Side-chain replacements in a minibinder against YoaB

The target was the RutC family protein YoaB: MTIVRIDAEARWSDVVIHNNTLYYTGVPENLDADAFEQTANTLAQIDAVLEKQGSNKSSILDATIFLADKNDFAAMNKAWDAWVVAGHAPVRCTVQAGLMNPKYKVEIKIVAAV

The starting binder had 70 residues: GPIFASPSPEKVALADRFARSIKESAKANPKFDPNDPDSLEPYVAFREVAAKTFGVEFDADAMAALLKED

Here is the predicted structure of the unmutated complex.
Amino acid sequence: MTIVRIDAEARWSDVVIHNNTLYYTGVPENLDADAFEQTANTLAQIDAVLEKQGSNKSSILDATIFLADKNDFAAMNKAWDAWVVAGHAPVRCTVQAGLMNPKYKVEIKIVAAV
Amino acid sequence: GPIFASPSPEKVALADRFARSIKESAKANPKFDPNDPDSLEPYVAFREVAAKTFGVEFDADAMAALLKED
């Protein structure tokens, strides 16, 4: 099985694909926005990454959501609930964590079928 | 590129598919009520952010109309 690395750099790859499985971590681009908008931006980027590989959000197997502030849980879920398709939700874990860019309110790590 | 370039056809197509995917998410949600503005608001707000992400214009009335269609 061939490992495909997209936009590989010295310390990380942007996307890794192996055994029809895609690995990606999304971070927000809208650094001054609130948690709802940062979550929506990150989920839109995930959709674009999946589409380039012929996949879609219904093929996500696992999503780990990191929140800088646990009080942003409701705002994050407002964006998630507008995005997710009932019956096709991935396994999901949400944790509070210090993020390495202080403007990040959210990061989302996914594993998806492709 | 051009000083006042339109968004690429690829980004426009992705934005259109994303708008329809949001409609699918709304229709799958048993709590969604297209006649309730508060029920529409999260989907319209999400679509606005997605439009900014893809660098395309956003029309809130068009998105609301799409969400109200069968």

Every structure and effect described here rested on a computed prediction of the interface, and none was measured.

The first trial made P42W/F46L in the binder's second helix, and the pair was computed to be strongly unfavorable. Binder Phe46 had rested against target Ala40, Leu43, Ala79, Ala82 and Trp83, whereas the smaller leucine lay against target Phe36. Binder Pro42 had leaned on target Lys78, but tryptophan met Ala82 instead. The binder shifted, and its Glu41 lost a salt bridge to target Lys78. Poorer coverage of the hydrophobic patch may have contributed, though neither replacement could be blamed alone. The starting design remained the parent sequence.

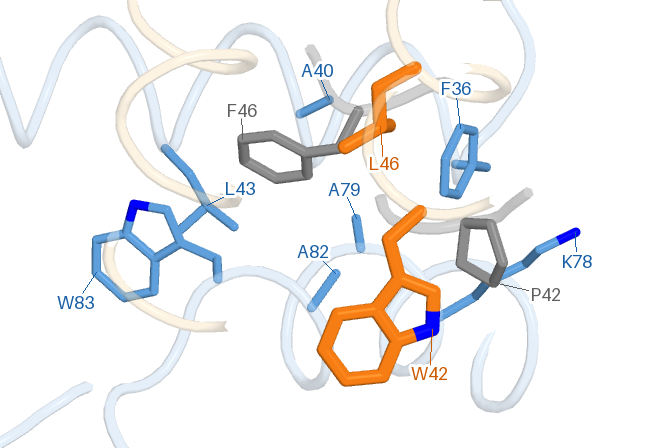
P42W/F46L, with old side chains in gray, new ones in orange, and target residues including Phe36, Lys78, Ala82 and Trp83 in blue. These views use one predicted model apiece and draw its polar contacts as dashes; some don't hold up in repeat predictions, and the text doesn't count them.

Trial 2 tested P42L by itself, which was also computed to be strongly unfavorable. Leucine kept the contact with target Lys78 and added Phe36 and Ala82, yet the salt bridge from binder Glu41 disappeared again. Proline is compact and restricts the backbone, so it may have held this part of the helix in a shape that larger, more flexible residues did not preserve.

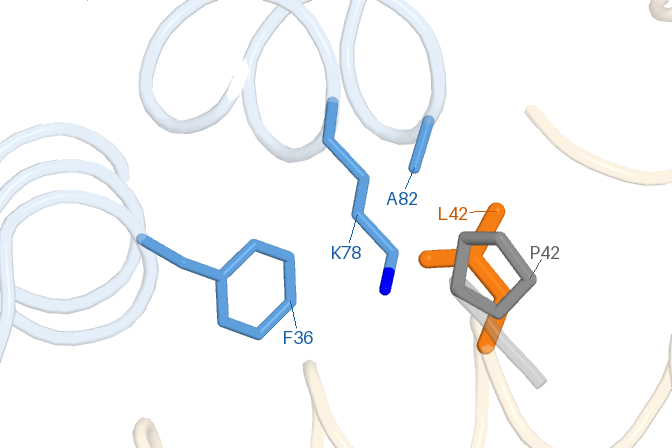
P42L beside target Phe36, Lys78 and Ala82.

In trial 3, the neighboring replacement Y43D was computed to be highly unfavorable. Binder Tyr43 had lain against target Ala82. With aspartate, the binder could not be placed reliably on the target, so no new contacts could be read. A short, charged side chain was plausibly a poor substitute for an aromatic ring over a nonpolar surface.

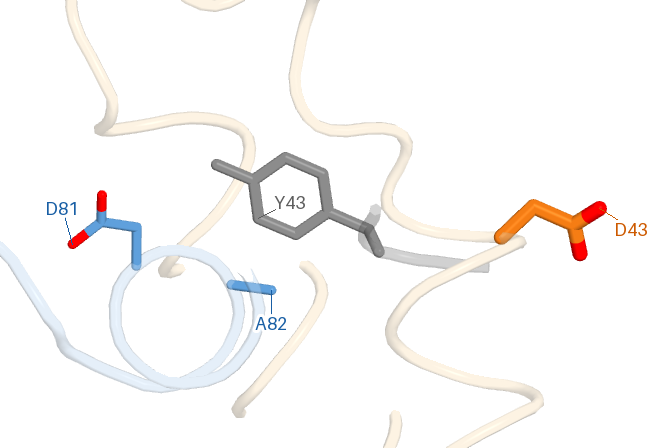
Y43D laid onto the earlier design's pose, near target Asp81 and Ala82.

Trial 4 combined S25L/E41K, and the computed effect was strongly unfavorable. Ser25, in the binder's first helix, had hydrogen bonded to target Lys57 and to the backbone of Trp83 and Val84. Leucine has no hydroxyl for such bonds, and lysine at binder position 41 reversed the charge that had paired with target Lys78. Either change could have mattered, but the modelled arrangement was too uncertain to say more.

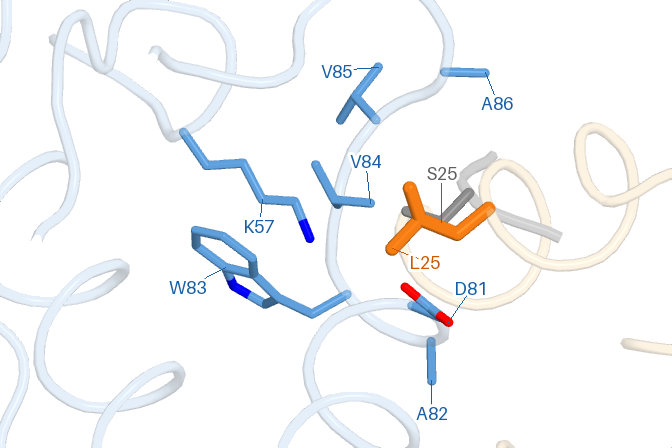
S25L with target residues including Lys57, Trp83, Val84 and Val85.

T53E, in the second helix, was computed to be unfavorable in trial 5. Binder Thr53 had hydrogen bonded to target Asn41 and sat against Ala44. Glutamate kept both interactions and reached Gln45, but it brought a negative charge close to target Glu29, a possible source of repulsion. Farther away, binder Ser25 lost its bond to target Lys57, and binder Arg17 no longer packed against target Glu51.

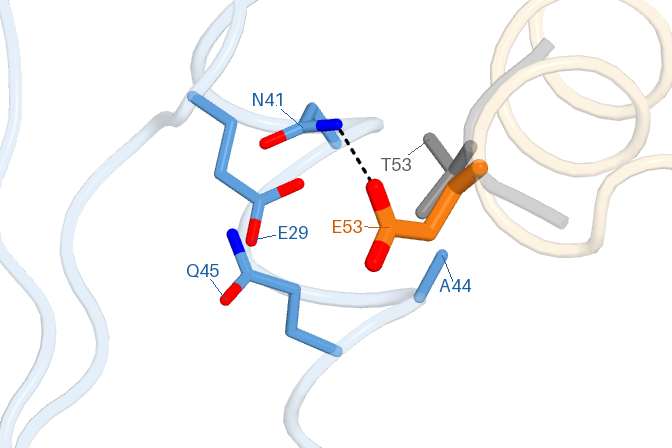
T53E among target Glu29, Asn41, Ala44 and Gln45.

Trial 6 made L66F in the third helix, and it was computed to be favorable. Neither leucine nor phenylalanine made a lasting contact with the target. The only gain was a backbone hydrogen bond between binder Ser21 and target Lys57. The larger ring may have adjusted the binder's own packing, although the contacts did not establish this. L66F was carried into the parent sequence.

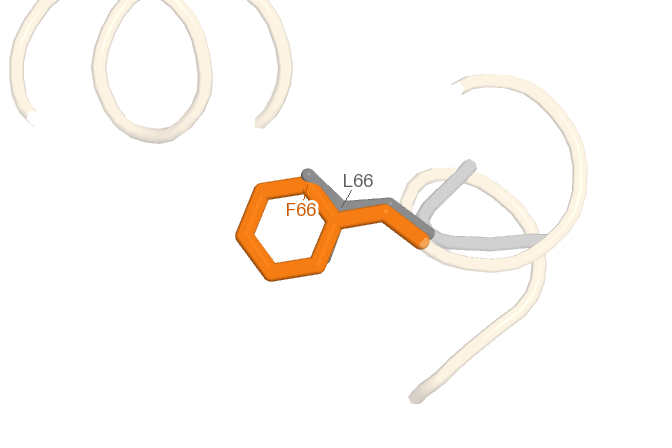
L66F, with no target residue close enough to be drawn.

Against this new parent sequence, T53I in trial 7 was computed to be strongly unfavorable. Isoleucine is branched like threonine but lacks its hydroxyl. The hydrogen bond to target Asn41 vanished, and the side chain only grazed Glu29, Asn41, Ala44 and Gln45. Binder Phe54 also came away from target Ala44 and Ala48. A new contact between binder Leu14 and target Glu51 apparently did not make up for these losses.

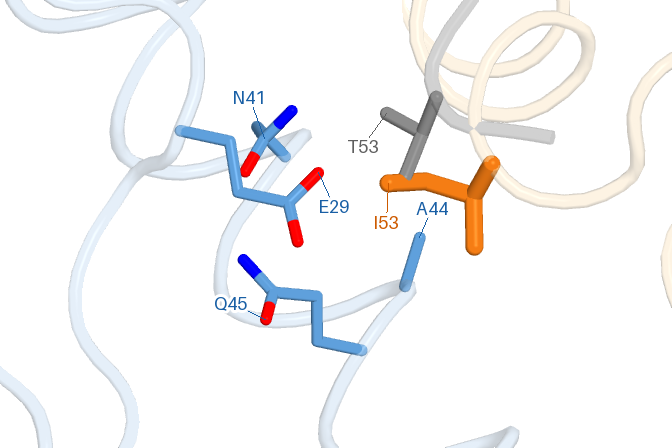
T53I with target Glu29, Asn41, Ala44 and Gln45.

For trial 8, S25A/K52R, the computed result was unfavorable. Alanine at binder position 25 gave up the serine's hydrogen bonds and merely brushed target Lys57 and the stretch from Ala82 to Val85. The backbone bond between binder Ser21 and target Lys57 went too. In the second helix, Lys52 had made no lasting contact, and arginine only just reached target Glu37. The missing hydroxyl seemed the likelier cause, but it was not tested separately.

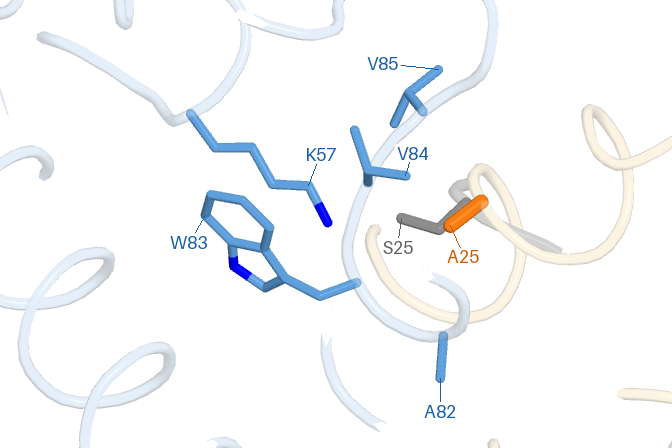
S25A near target Lys57, Ala82, Trp83, Val84 and Val85.

Trial 9 introduced T53N, computed to be highly unfavorable. Where threonine had hydrogen bonded to target Asn41, asparagine did so too, and also bonded to its backbone and packed against it. Elsewhere, binder Glu24 lost contact with target Val85. These changes did not readily explain so large a penalty. Since glutamate, isoleucine and asparagine all fell short, the site may have needed threonine's particular combination of a small branched shape and a hydroxyl.

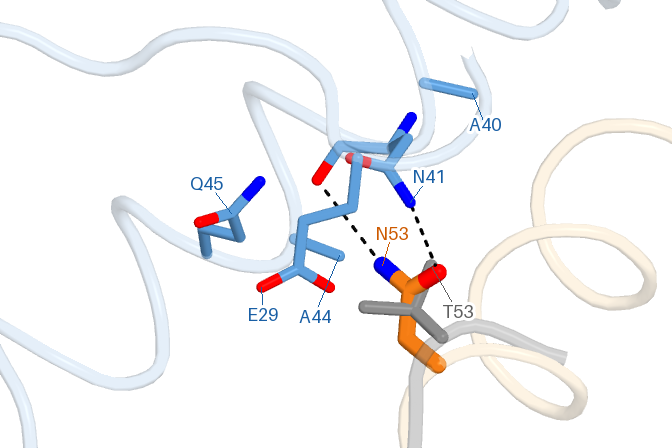
T53N beside target Glu29, Ala40, Asn41, Ala44 and Gln45.

In trial 10, E41K/F46V was computed to be about neutral. Binder Lys41 found no steady partner in place of the salt bridge. Val46 kept target Ala40, Ala79 and Ala82 and added Phe36, but no longer reached Leu43 or Trp83. In the first helix, binder Phe18 gained contact with target Trp83 as Ser25 lost it, and binder Leu14 met target Ala48 and Glu51. Gains may thus have balanced losses. The parent sequence stayed as it was.

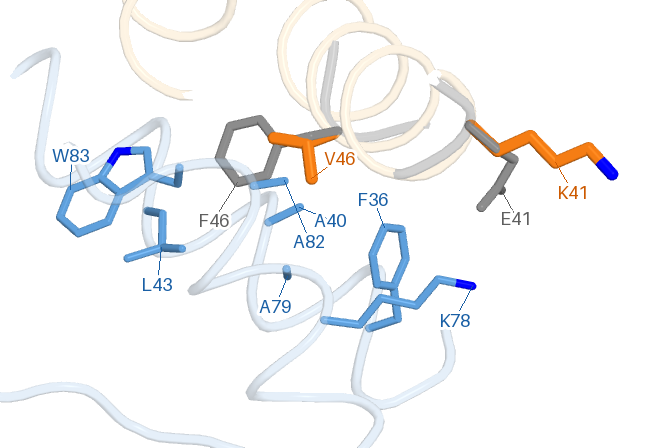
E41K/F46V with target residues including Phe36, Leu43, Lys78 and Trp83.

The pair in trial 11, S25N/E41D, was computed to be strongly unfavorable. Asparagine bonded to the target backbone at Asp81, Ala82 and Val84, but lacked serine's bonds to Lys57 and Trp83. Aspartate, one carbon shorter than glutamate, did not keep the bridge to target Lys78. Binder Glu24 and Phe54 also lost contact with target Val85 and Ala48, respectively. Both replacements preserved the general chemistry, which suggested that side-chain length mattered at one or both sites.

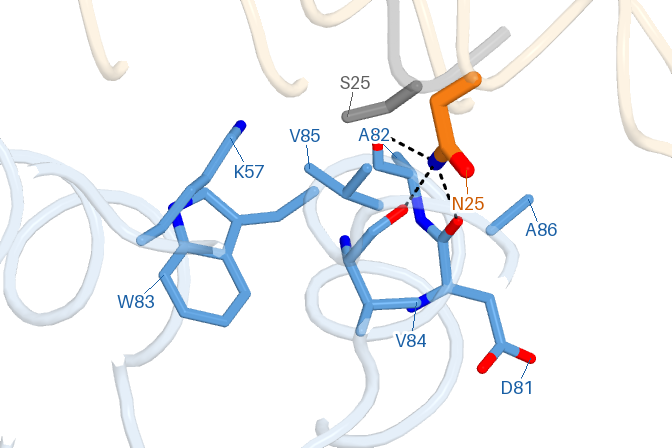
S25N among target residues including Lys57, Asp81, Ala82, Trp83 and Val84.

Trial 12 made P7D/F18I, with a computed effect that was strongly unfavorable. Binder position 7 lay in a loop and had no lasting target contact before or after. In the first helix, Phe18 had covered target Ala44 and Asp47, while isoleucine kept only Asp47. Binder Ser21 lost its hydrogen bonds to target Lys57, and target Val85 now met binder Ser25 instead of Glu24. The penalty could have come from the smaller side chain, an altered loop, or both.

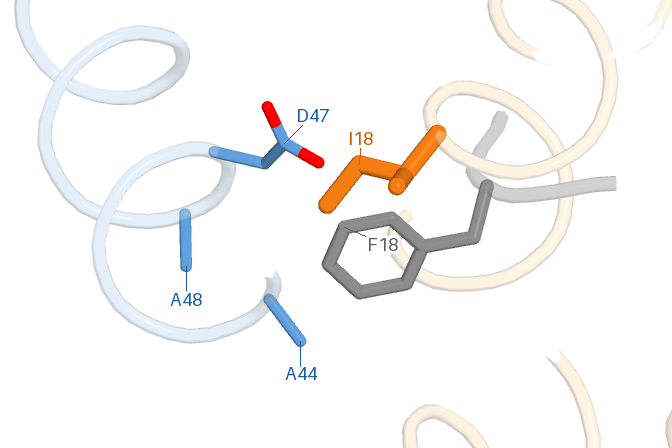
F18I next to target Ala44, Asp47 and Ala48.

A15S/R47M, in the first and second helices, was computed to be favorable in trial 13. Neither binder position made steady contact with the target in either form. Binder Ile22 came to rest against target Trp83, while binder Ser25 lost its bond to the backbone of target Val84 and binder Phe54 left target Ala48. This mixed exchange did not explain the gain, which may have arisen within the binder. Both replacements joined L66F in the parent sequence.

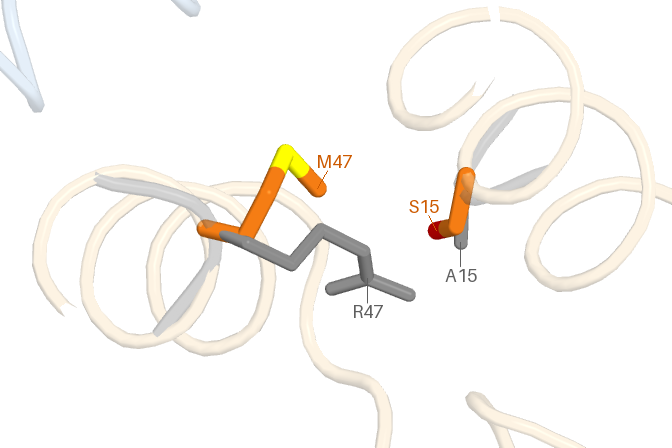
A15S/R47M, with no target residue near enough to be drawn.

Trial 14 made F18I alone, and the replacement was computed to be favorable. In this parent sequence Phe18 had touched target Ala44, Asp47 and Trp83, and isoleucine again kept only Asp47. Binder Leu14 gained contact with target Ala48. Binder Ser25 traded its bonds to target Lys57 and the Trp83 backbone for bonds to the backbone of Ala82 and Val84, while binder Ser21 held on to Lys57. The smaller side chain may have let the first helix settle differently. The contrast with trial 12 could have reflected the absence of P7D or the presence of A15S/R47M. F18I was carried forward.

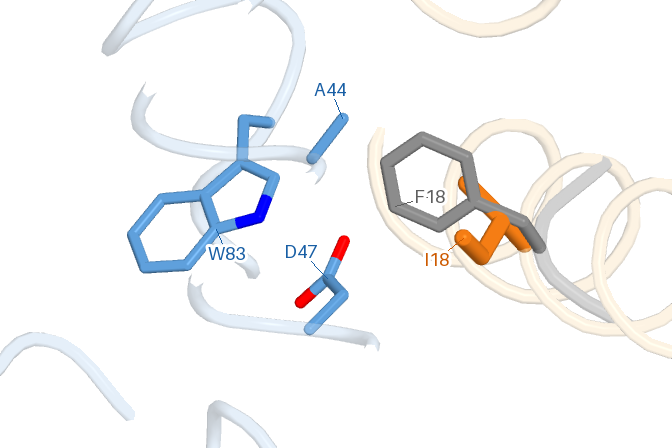
F18I with target Ala44, Asp47 and Trp83.

In trial 15, E24S/E41Y was computed to be unfavorable. Glu24, in the binder's first helix, had lain against target Val85, and binder Glu41 had paired with target Lys78. Neither serine nor tyrosine kept a steady target contact. Binder Ser25 regained its bonds to target Lys57 and Trp83 but lost that to Ala82, and the backbone bond between binder Ser21 and Lys57 disappeared. The loss of either glutamate could have accounted for the result.

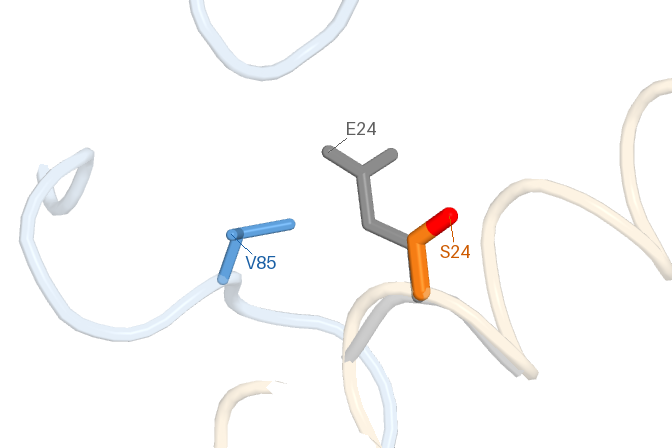
E24S beside target Val85.

Trial 16 tested E24Y, which was computed to be essentially neutral. Tyrosine rested against target Val85 as glutamate had, suggesting that reach mattered more than charge for this contact. Binder Ser25 switched from target Ala82 and Val84 back to Lys57 and Trp83, and binder Leu14 left target Ala48, with no evident net effect. The replacement was not kept.

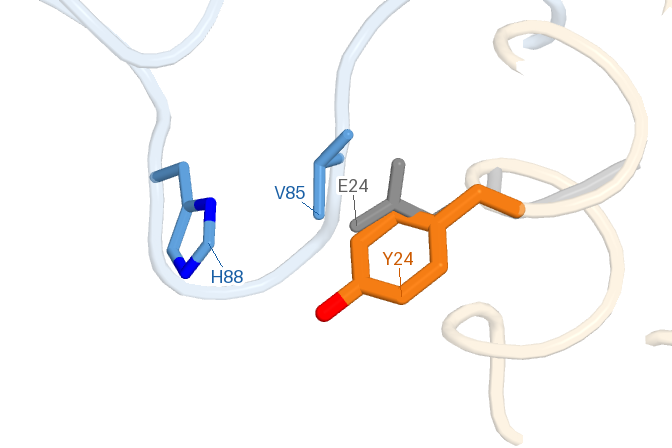
E24Y near target Val85 and His88.

The best design was therefore that of trial 14, carrying A15S/F18I/R47M/L66F. It was computed to be far more favorable than the start, and its interface was predicted with confidence.

Its sequence was: GPIFASPSPEKVALSDRIARSIKESAKANPKFDPNDPDSLEPYVAFMEVAAKTFGVEFDADAMAAFLKED

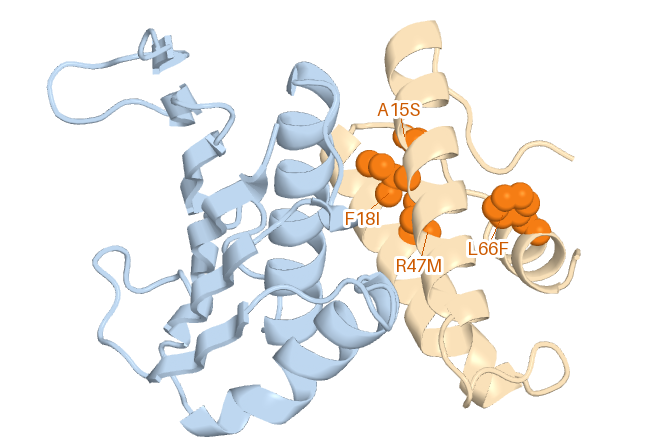
The whole final complex, with the target in pale blue, the binder in pale orange, and side chains that differ from the start as orange spheres.

Taken together, the predictions favored a binder that met YoaB with two helices. On the second, Tyr43, Ala45, Phe46, Val49 and Phe54 supplied aromatic or small nonpolar side chains to an alanine-rich target surface that also included Phe36, Leu43 and Trp83. Proline was preferred at binder position 42, and threonine at 53 opposite target Asn41. Binder Glu41 bridged to target Lys78, although the neutral E41K/F46V pair showed that neither this bridge nor the Phe46 ring was indispensable.

On the first helix, the predictions favored small hydrogen-bonding serines at 21 and 25, facing target Lys57 and the backbone around Ala82 to Val84. Binder Arg17 paired with target Glu51, aliphatic Leu14, Ile18 and Ile22 lay against target Ala48, Asp47 and Trp83, and position 24 suited a side chain long enough to reach target Val85. The predictions argued against bulky residues at binder position 42, aspartate at 43, and glutamate, isoleucine or asparagine at 53. Every variant that replaced Ser25 also fared worse, though each carried a second change. The predicted gains came from preserving most of the interface, trimming position 18 in a suitable background, and changing residues that made no steady contact with the target.